Mutating a minibinder against a DUF6265 family protein

A phenylalanine stood out from a strand of the target, where two helices of the binder met its ring. That target was a DUF6265 family protein from Alphaproteobacteria, and its partner was a 94-residue minibinder. All the structures and binding outcomes here came from computation, and none from measurement.

The target sequence: MPRPRLLAYAAIAFLACPSAHAGDFDWLTGHWRSEQGSKVSEEMWTNGEGGVYFAVNRSLKDGKTGNFEFIRITTGPDAAYIAQPGGGTPVAFPLVEHSASSAVFLKPDHDYPQKISYVRDGNRLTATISKADGADATSWAWTLVEE

The starting binder: MEARRELEEFFEEIFPDADEEEREFFRQMTLFIARSILEEAPDGDLDELWERFRSTFRRFFRYSTPSGGLAPITDEELKRIFLLAVEILEEERR

Here is the predicted structure of the unmutated complex.
């Protein structure tokens, strides 16, 4: 069974962090919202001024703020998604690929998640977290709030 | 710490109608933005860092408080919040 050894070596050698420029994640910028009854999920992204995109993810129930997470995406040669759940200790996920409407970040030595991806399709934004190989995936989707 | 307590008291003063969870969200957002800006530009000019903080904070505040929400925050109030955040973060480095 040579496949697992080949895949392991290829994954290690292949997943160097690509560069990203300011502006490369402008498709994320905006106020994204999802409602189900009295529960609201929001993710709010700034533009990339200064080479960093800032974001807040938060939940509301009956109009009251519940859980929140602070996020940033850094650009440049070491581009990464950096999460701070509840304002706590940051965890960085290096960028491994991106397009005009998508991005994938990977930290294989993290317990969970190991992979974070975003895809935009029109006014819909989908985030997916999973293990590095895509197992145990969970997704959320939001709609762009018109301003 | 004195700066942290001052920040807590100031948020109570300017947002008296918010509940404690909402004030805590904005306090943590303050520290998150300030820490991130200082980490990305540790030698940055304070006036330049203030402008980045102001822009970022106001965008999140607008998204978080739709029309009819919390009262608008003035630049004077926000600059005080920024300077307290810098003081807190500098004390953490000691």
């Amino acid at each position: 069974m040579p496949r697992p050894r080949l895949l392991a070596y290829a994954a290690i050698a292949f997943l160097a962090c690509p560069s990203a420029h300011a502006g490369d994640f402008d498709w994320l910028t905006g106020h994204w919202r999802s409602e189900q009854g009295s529960k609201v999920s929001e993710e709010m992204w700034t533009n990339g001024e200064g080479g960093v995109y800032f974001a807040v993810n938060r939940s509301l129930k009956d109009g009251k703020t519940g859980n929140f997470e602070f996020i940033r995406i850094t650009t440049g040669p070491d581009a990464a998604y950096i999460a701070q759940p509840g304002g706590g200790t940051p965890v960085a996920f290096p960028l491994v690929e991106h397009s005009a409407s998508s991005a994938v970040f990977l930290k294989p030595d993290h317990d969970y998640p190991q992979k974070i991806s975003y895809v935009r399709d029109g006014n819909r934004l989908t985030a997916t977290i999973s293990k590095a190989d895509g197992a145990d995936a969970t997704s959320w989707a939001w709609t762009l709030v018109e301003e | 710490m004195e700066a942290r307590r001052e920040l807590e008291e100031f948020f109570e003063e300017i947002f008296p109608d918010a509940d404690e969870e909402e004030r805590e969200f904005f306090r943590q957002m303050t520290l998150f933005i300030a820490r991130s800006i200082l980490e990305e530009a540790p030698d940055g000019d304070l006036d330049e860092l203030w402008e980045r903080f102001r822009s970022t904070f106001r965008r999140f505040f607008r998204y978080s408080t739709p029309s009819g929400g919390l009262a608008p925050i003035t630049d004077e109030e926000l600059k005080r919040i920024f300077l307290l955040a810098v003081e807190i973060l500098e004390e953490e480095r000691r």

That phenylalanine, target F54, belonged to a hydrophobic surface that included M44, V56, F68 and F70. The binder covered it mainly with F25, M29 and F32 from helix 2 and F60 from helix 3. Each step mutated the best design so far, which we call the reference, and was compared with it.

Step 1. F to E at position 25 and F to M at position 60 scored far below the reference. Binder F25 had rested on target V56, R58, T65, F68 and F70, and binder F60 on the patch around target M44 and F54. The variant could not be placed reliably. A charge in hydrophobic surroundings was a plausible cause, but either mutation could have contributed.

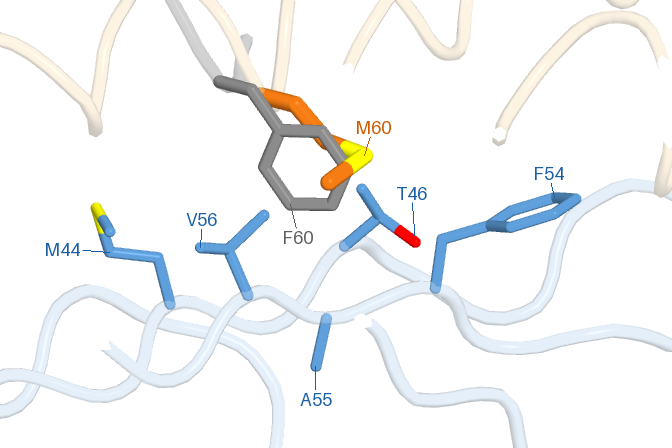
F to M at binder position 60, with the old side chain gray, the new one orange, and target M44, T46, F54, A55 and V56 blue. In every panel, a dashed line is a polar contact in that particular model; the discussion ignores those that don't recur across predictions.

Step 2. E to N at position 22 scored far above the reference and was carried forward. On helix 2, the glutamate had made no lasting contact. The asparagine hydrogen-bonded to target T65 and to the backbone at G63 and T65, while binder D19 settled against target K64. A short amide can both donate and accept hydrogen bonds, which probably suited this exposed backbone.

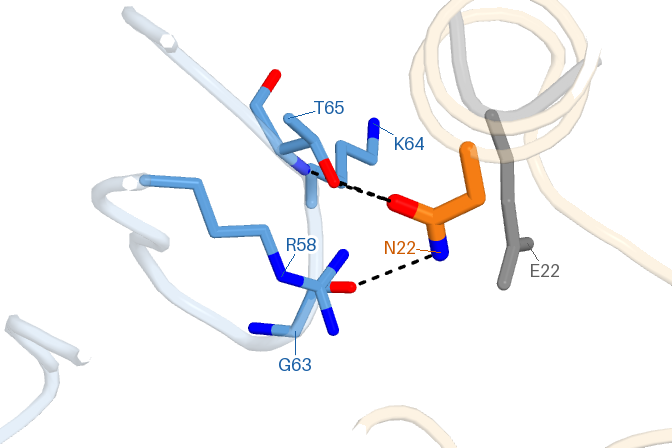
E to N at binder position 22, with target R58, G63, K64 and T65.

Step 3. With N to E at position 22 and I to M at position 33, the design scored below the reference. The restored glutamate bonded to target T65 but not to the G63 backbone. Binder M33, also on helix 2, leaned on target F54, which isoleucine had only grazed. Given step 2, losing the asparagine seemed the likelier cost.

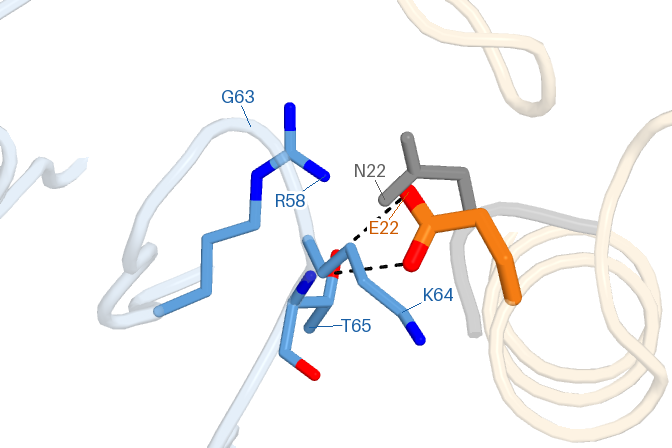
N to E at binder position 22, with target R58, G63, K64 and T65.

Step 4. F to Y at position 25 came with Q to F at position 28, and the pair scored far below the reference. The tyrosine kept the old ring's neighbors, and binder F28 added target G86 and G87 to the glutamine's partners, F68 and F70. However, binder N22 lost its bonds to the target backbone. That loss, or the cost of burying a hydroxyl, may have outweighed the extra packing.

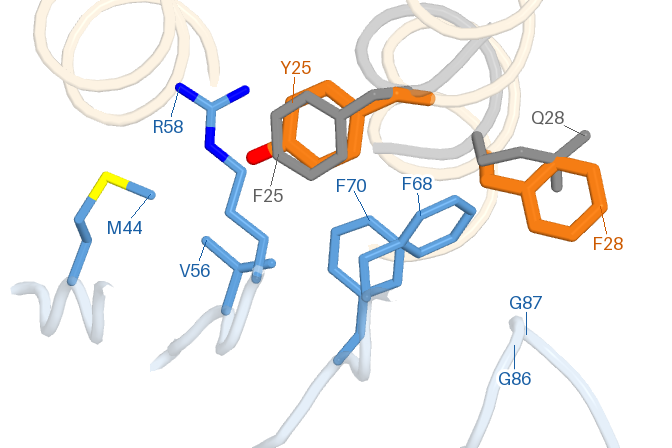
F to Y at binder position 25 and Q to F at 28, with target V56, R58, F68, F70, G86 and G87.

Step 5. F to W at position 32 and F to L at position 60 scored above the reference, and both were kept. Binder W32 retained target F54, F70 and R72, added V56 and I71, and hydrogen-bonded to Q84. Binder L60 touched the same residues as its predecessor. Tryptophan's broader ring and its NH offered a plausible explanation, although the mutations were not separated and binder E39 lost its salt bridge to target R72.

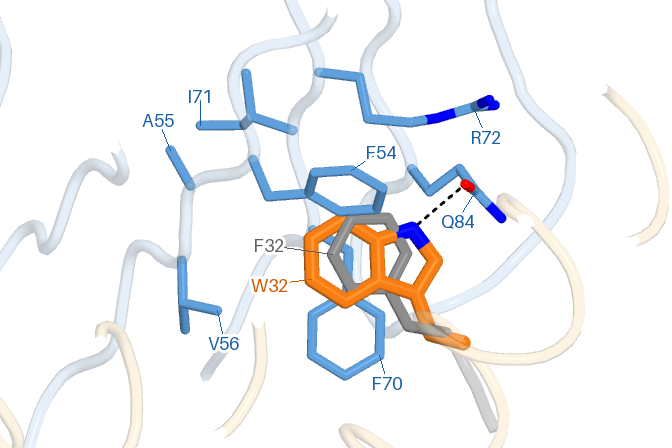
F to W at binder position 32, with target F54, V56, F70, I71, R72 and Q84.

Step 6. D to Y at position 19 and Y to H at position 63 scored about level with the reference, which stayed in place. In a binder loop, Y19 touched target G63 as well as K64. On helix 3, the histidine kept target E147 but gave up G30, H31, M44 and E146. Either the effects offset each other or neither mattered much.

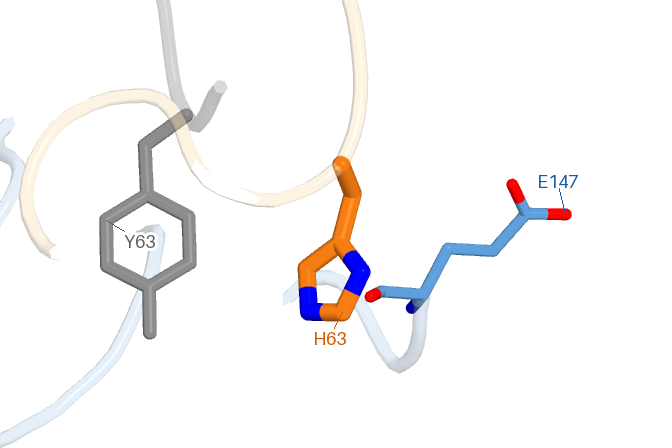
Y to H at binder position 63 near target E147, with the old binder laid onto the new pose.

Step 7. After M to V at position 29 and R to H at position 62, the design scored much the same, and neither was kept. The shorter valine held target F70 but no longer reached V56. Binder position 62 merely went from brushing target E146 to brushing E147. These contacts appeared to carry little weight.

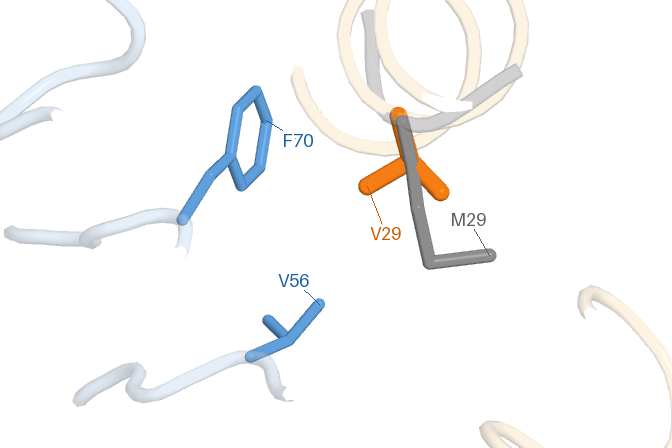
M to V at binder position 29, with target V56 and F70.

Step 8. E to R at position 21 and F to K at position 25 scored far below the reference. Binder E21 had lain against target K64 and T65, and the variant had no dependable placement. As in step 1, a charge had replaced the binder's F25 ring, suggesting that neither sign suited that spot. An arginine beside target K64 may also have added repulsion.

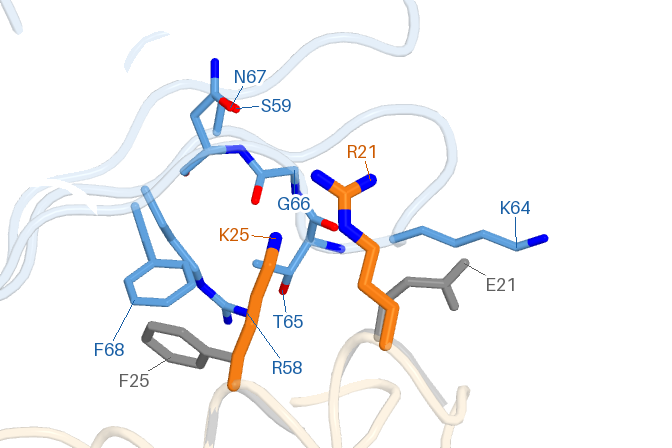
F to K at binder position 25 and E to R at 21, laid onto the earlier design's pose, with target R58, K64, T65 and F68.

Step 9. Y to H at position 63 and S to F at position 64 scored on a par with the reference and were left behind. This time the histidine retained target G30, H31 and M44 and lost E146 and E147. Binder F64 pressed on target M44, V56 and R58, whereas serine had only skimmed the surface. The added hydrophobic contact brought no net predicted benefit.

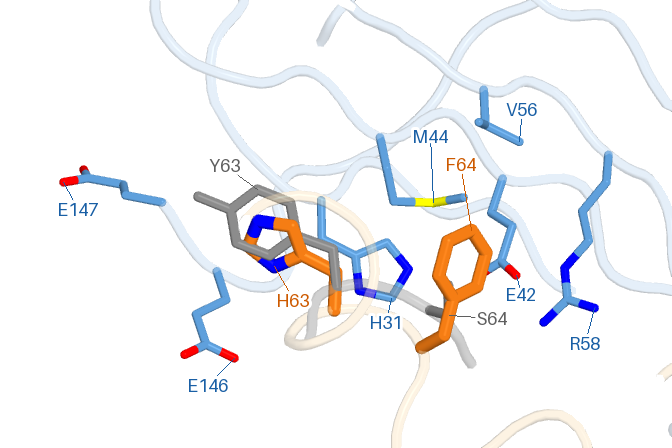
Y to H at binder position 63 and S to F at 64, with target H31, M44, V56, R58, E146 and E147.

Step 10. A design with R to Y at position 59 and Y to T at position 63 scored below the reference. On helix 3, Y59 kept target T46, traded N47 for W45, and bonded to the G30 backbone, while binder T63 held only target H31 and M44. Binder N22 again lost its bonds to the target backbone, as in step 4, so the cost may have arisen away from the mutations.

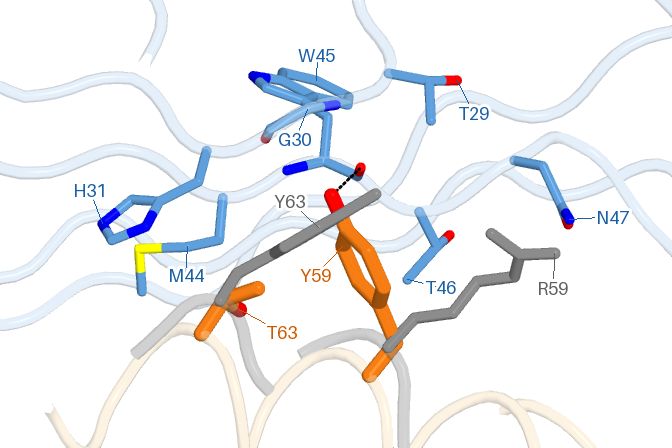
R to Y at binder position 59 and Y to T at 63, with target G30, H31, M44, W45, T46 and N47.

Step 11. L to V at position 60, on its own, scored below the reference. Leucine had spanned target M44, T46, F54, A55 and V56, and valine reached only V56. Both are hydrophobic, so the difference probably lay in reach: valine is shorter and branches next to the backbone.

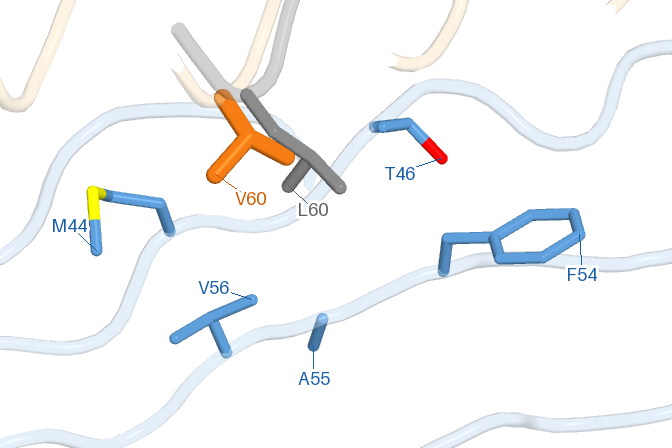
L to V at binder position 60, with target M44, T46, F54, A55 and V56.

Step 12. S to V at position 36 and A to F at position 41 scored above the reference, and this design replaced it. Binder V36 met target F54 and R72 as serine had, but with a nonpolar surface. In the loop after helix 2, F41 covered target G50 and V52, whereas alanine had made no stable contact. Wider hydrophobic coverage probably helped, though neither mutation could be credited alone.

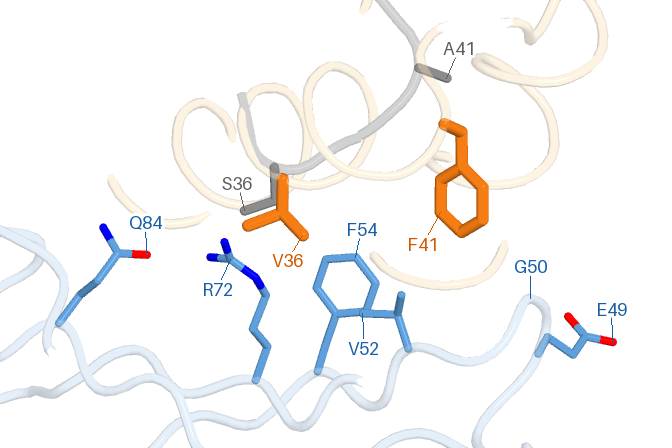
S to V at binder position 36 and A to F at 41, with target G50, V52, F54 and R72.

Step 13. Y to K at position 63 scored about even with the reference and was not adopted. The tyrosine had lain across target G30, H31, M44, E146 and E147, and the lysine found no regular partner. Despite all that contact, the ring appeared dispensable.

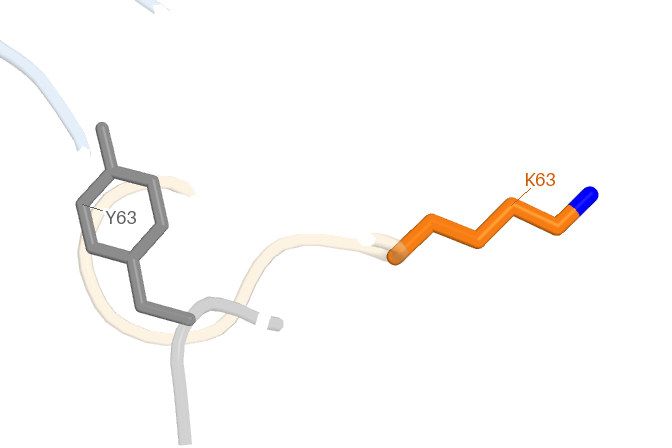
Y to K at binder position 63, with the old binder laid onto the new pose and no target residue near enough to draw.

Step 14. Q to N at position 28 and T to A at position 56 scored roughly level, leaving the reference unchanged. Binder N28 still met target F68 and F70, and binder A56, on helix 3, still met target F54. Smaller side chains apparently sufficed at both places.

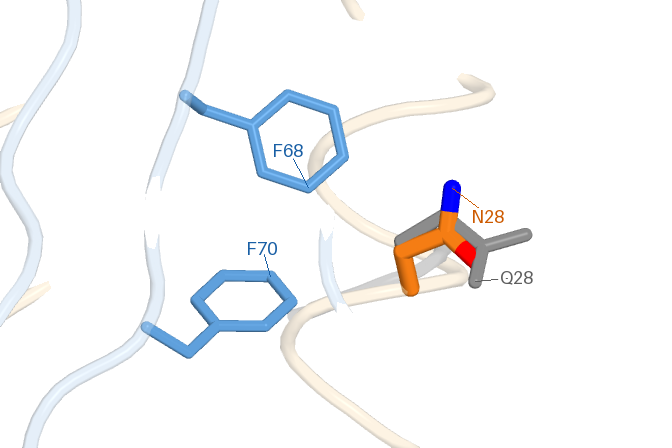
Q to N at binder position 28, with target F68 and F70.

Step 15. With D to E at position 19 and P to N at position 66, the design scored about the same, and the reference stood. Both positions lay in binder loops. The glutamate preserved a negative charge beside target K64. The asparagine bonded to the target's G63 backbone, where proline had no steady partner. Such a bond may simply have replaced one to water.

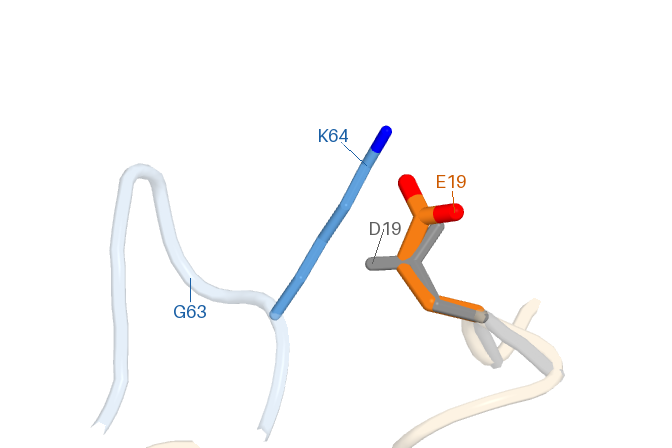
D to E at binder position 19, with target G63 and K64.

Step 16. Y to P at position 63 and P to R at position 66 scored close to the reference and were not retained. The new proline only grazed target E147, and the arginine, like the proline it replaced, stayed largely clear of the target. Once more, the binder's Y63 contacts seemed optional.

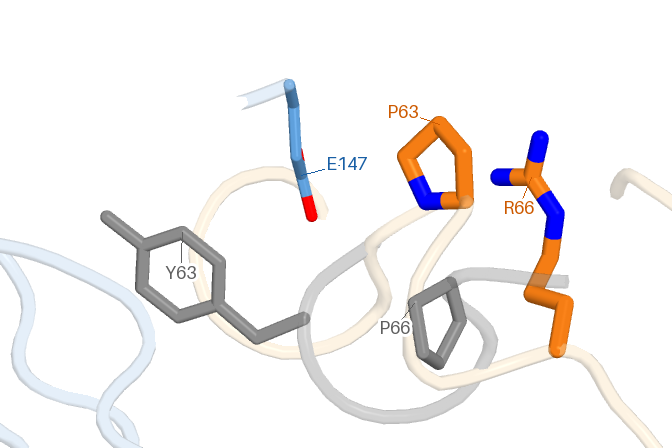
Y to P at binder position 63 and P to R at 66, with target E147 and the old binder laid onto the new pose.

Step 17. F to M at position 25 and I to V at position 33 scored below the reference. The methionine kept target R58, T65 and F68 but lost V56 and F70, while the valine still touched target F54. A flexible chain probably filled the space less well than a flat ring, although the valine's share was not isolated.

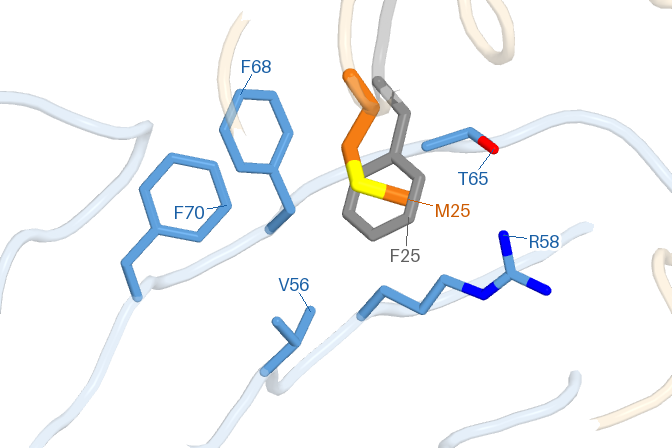
F to M at binder position 25, with target V56, R58, T65, F68 and F70.

The best design overall came from step 12. It scored far above the start, and its interface was predicted with confidence. It carried E to N at position 22, F to W at 32, S to V at 36, A to F at 41 and F to L at 60.

Its sequence: MEARRELEEFFEEIFPDADEENREFFRQMTLWIARVILEEFPDGDLDELWERFRSTFRRLFRYSTPSGGLAPITDEELKRIFLLAVEILEEERR

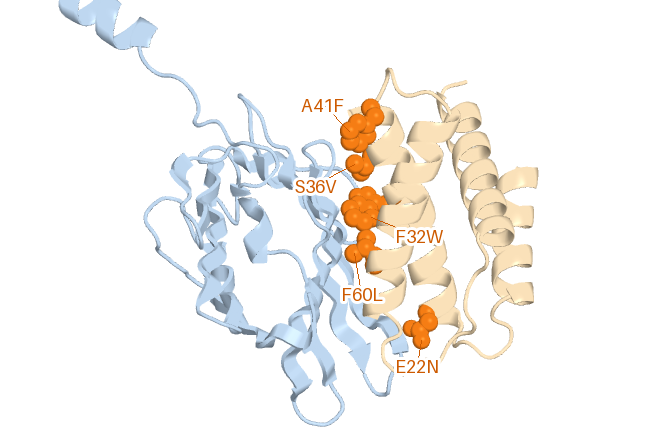
The whole final complex, with the target pale blue, the binder pale orange and the side chains that differ from the start as orange spheres.

So what did this target want? The predictions favored hydrophobic coverage of its strands, with hydrogen bonds at the edges. On the binder, that meant phenylalanine at 25 against target V56, F68 and F70, and a nonpolar side chain at 60 long enough to reach target M44 and T46. Asparagine at 22, bonding to the target backbone at G63 and T65, gave the clearest single gain. The predictions also favored tryptophan at 32 across target F54 and toward Q84, valine at 36 beside target F54, and phenylalanine at 41 over target V52, though each arrived as part of a pair.

Binder position 63 tolerated very different side chains, and extra contacts from 19, 64 or 66 brought no evident gain. The predictions disfavored shortening position 60 to valine, and they went against the variants in which position 22 lost its bond to the target's G63 backbone. They also went against every design that replaced binder F25, whether with a charge, tyrosine or methionine, although each of those carried a second mutation.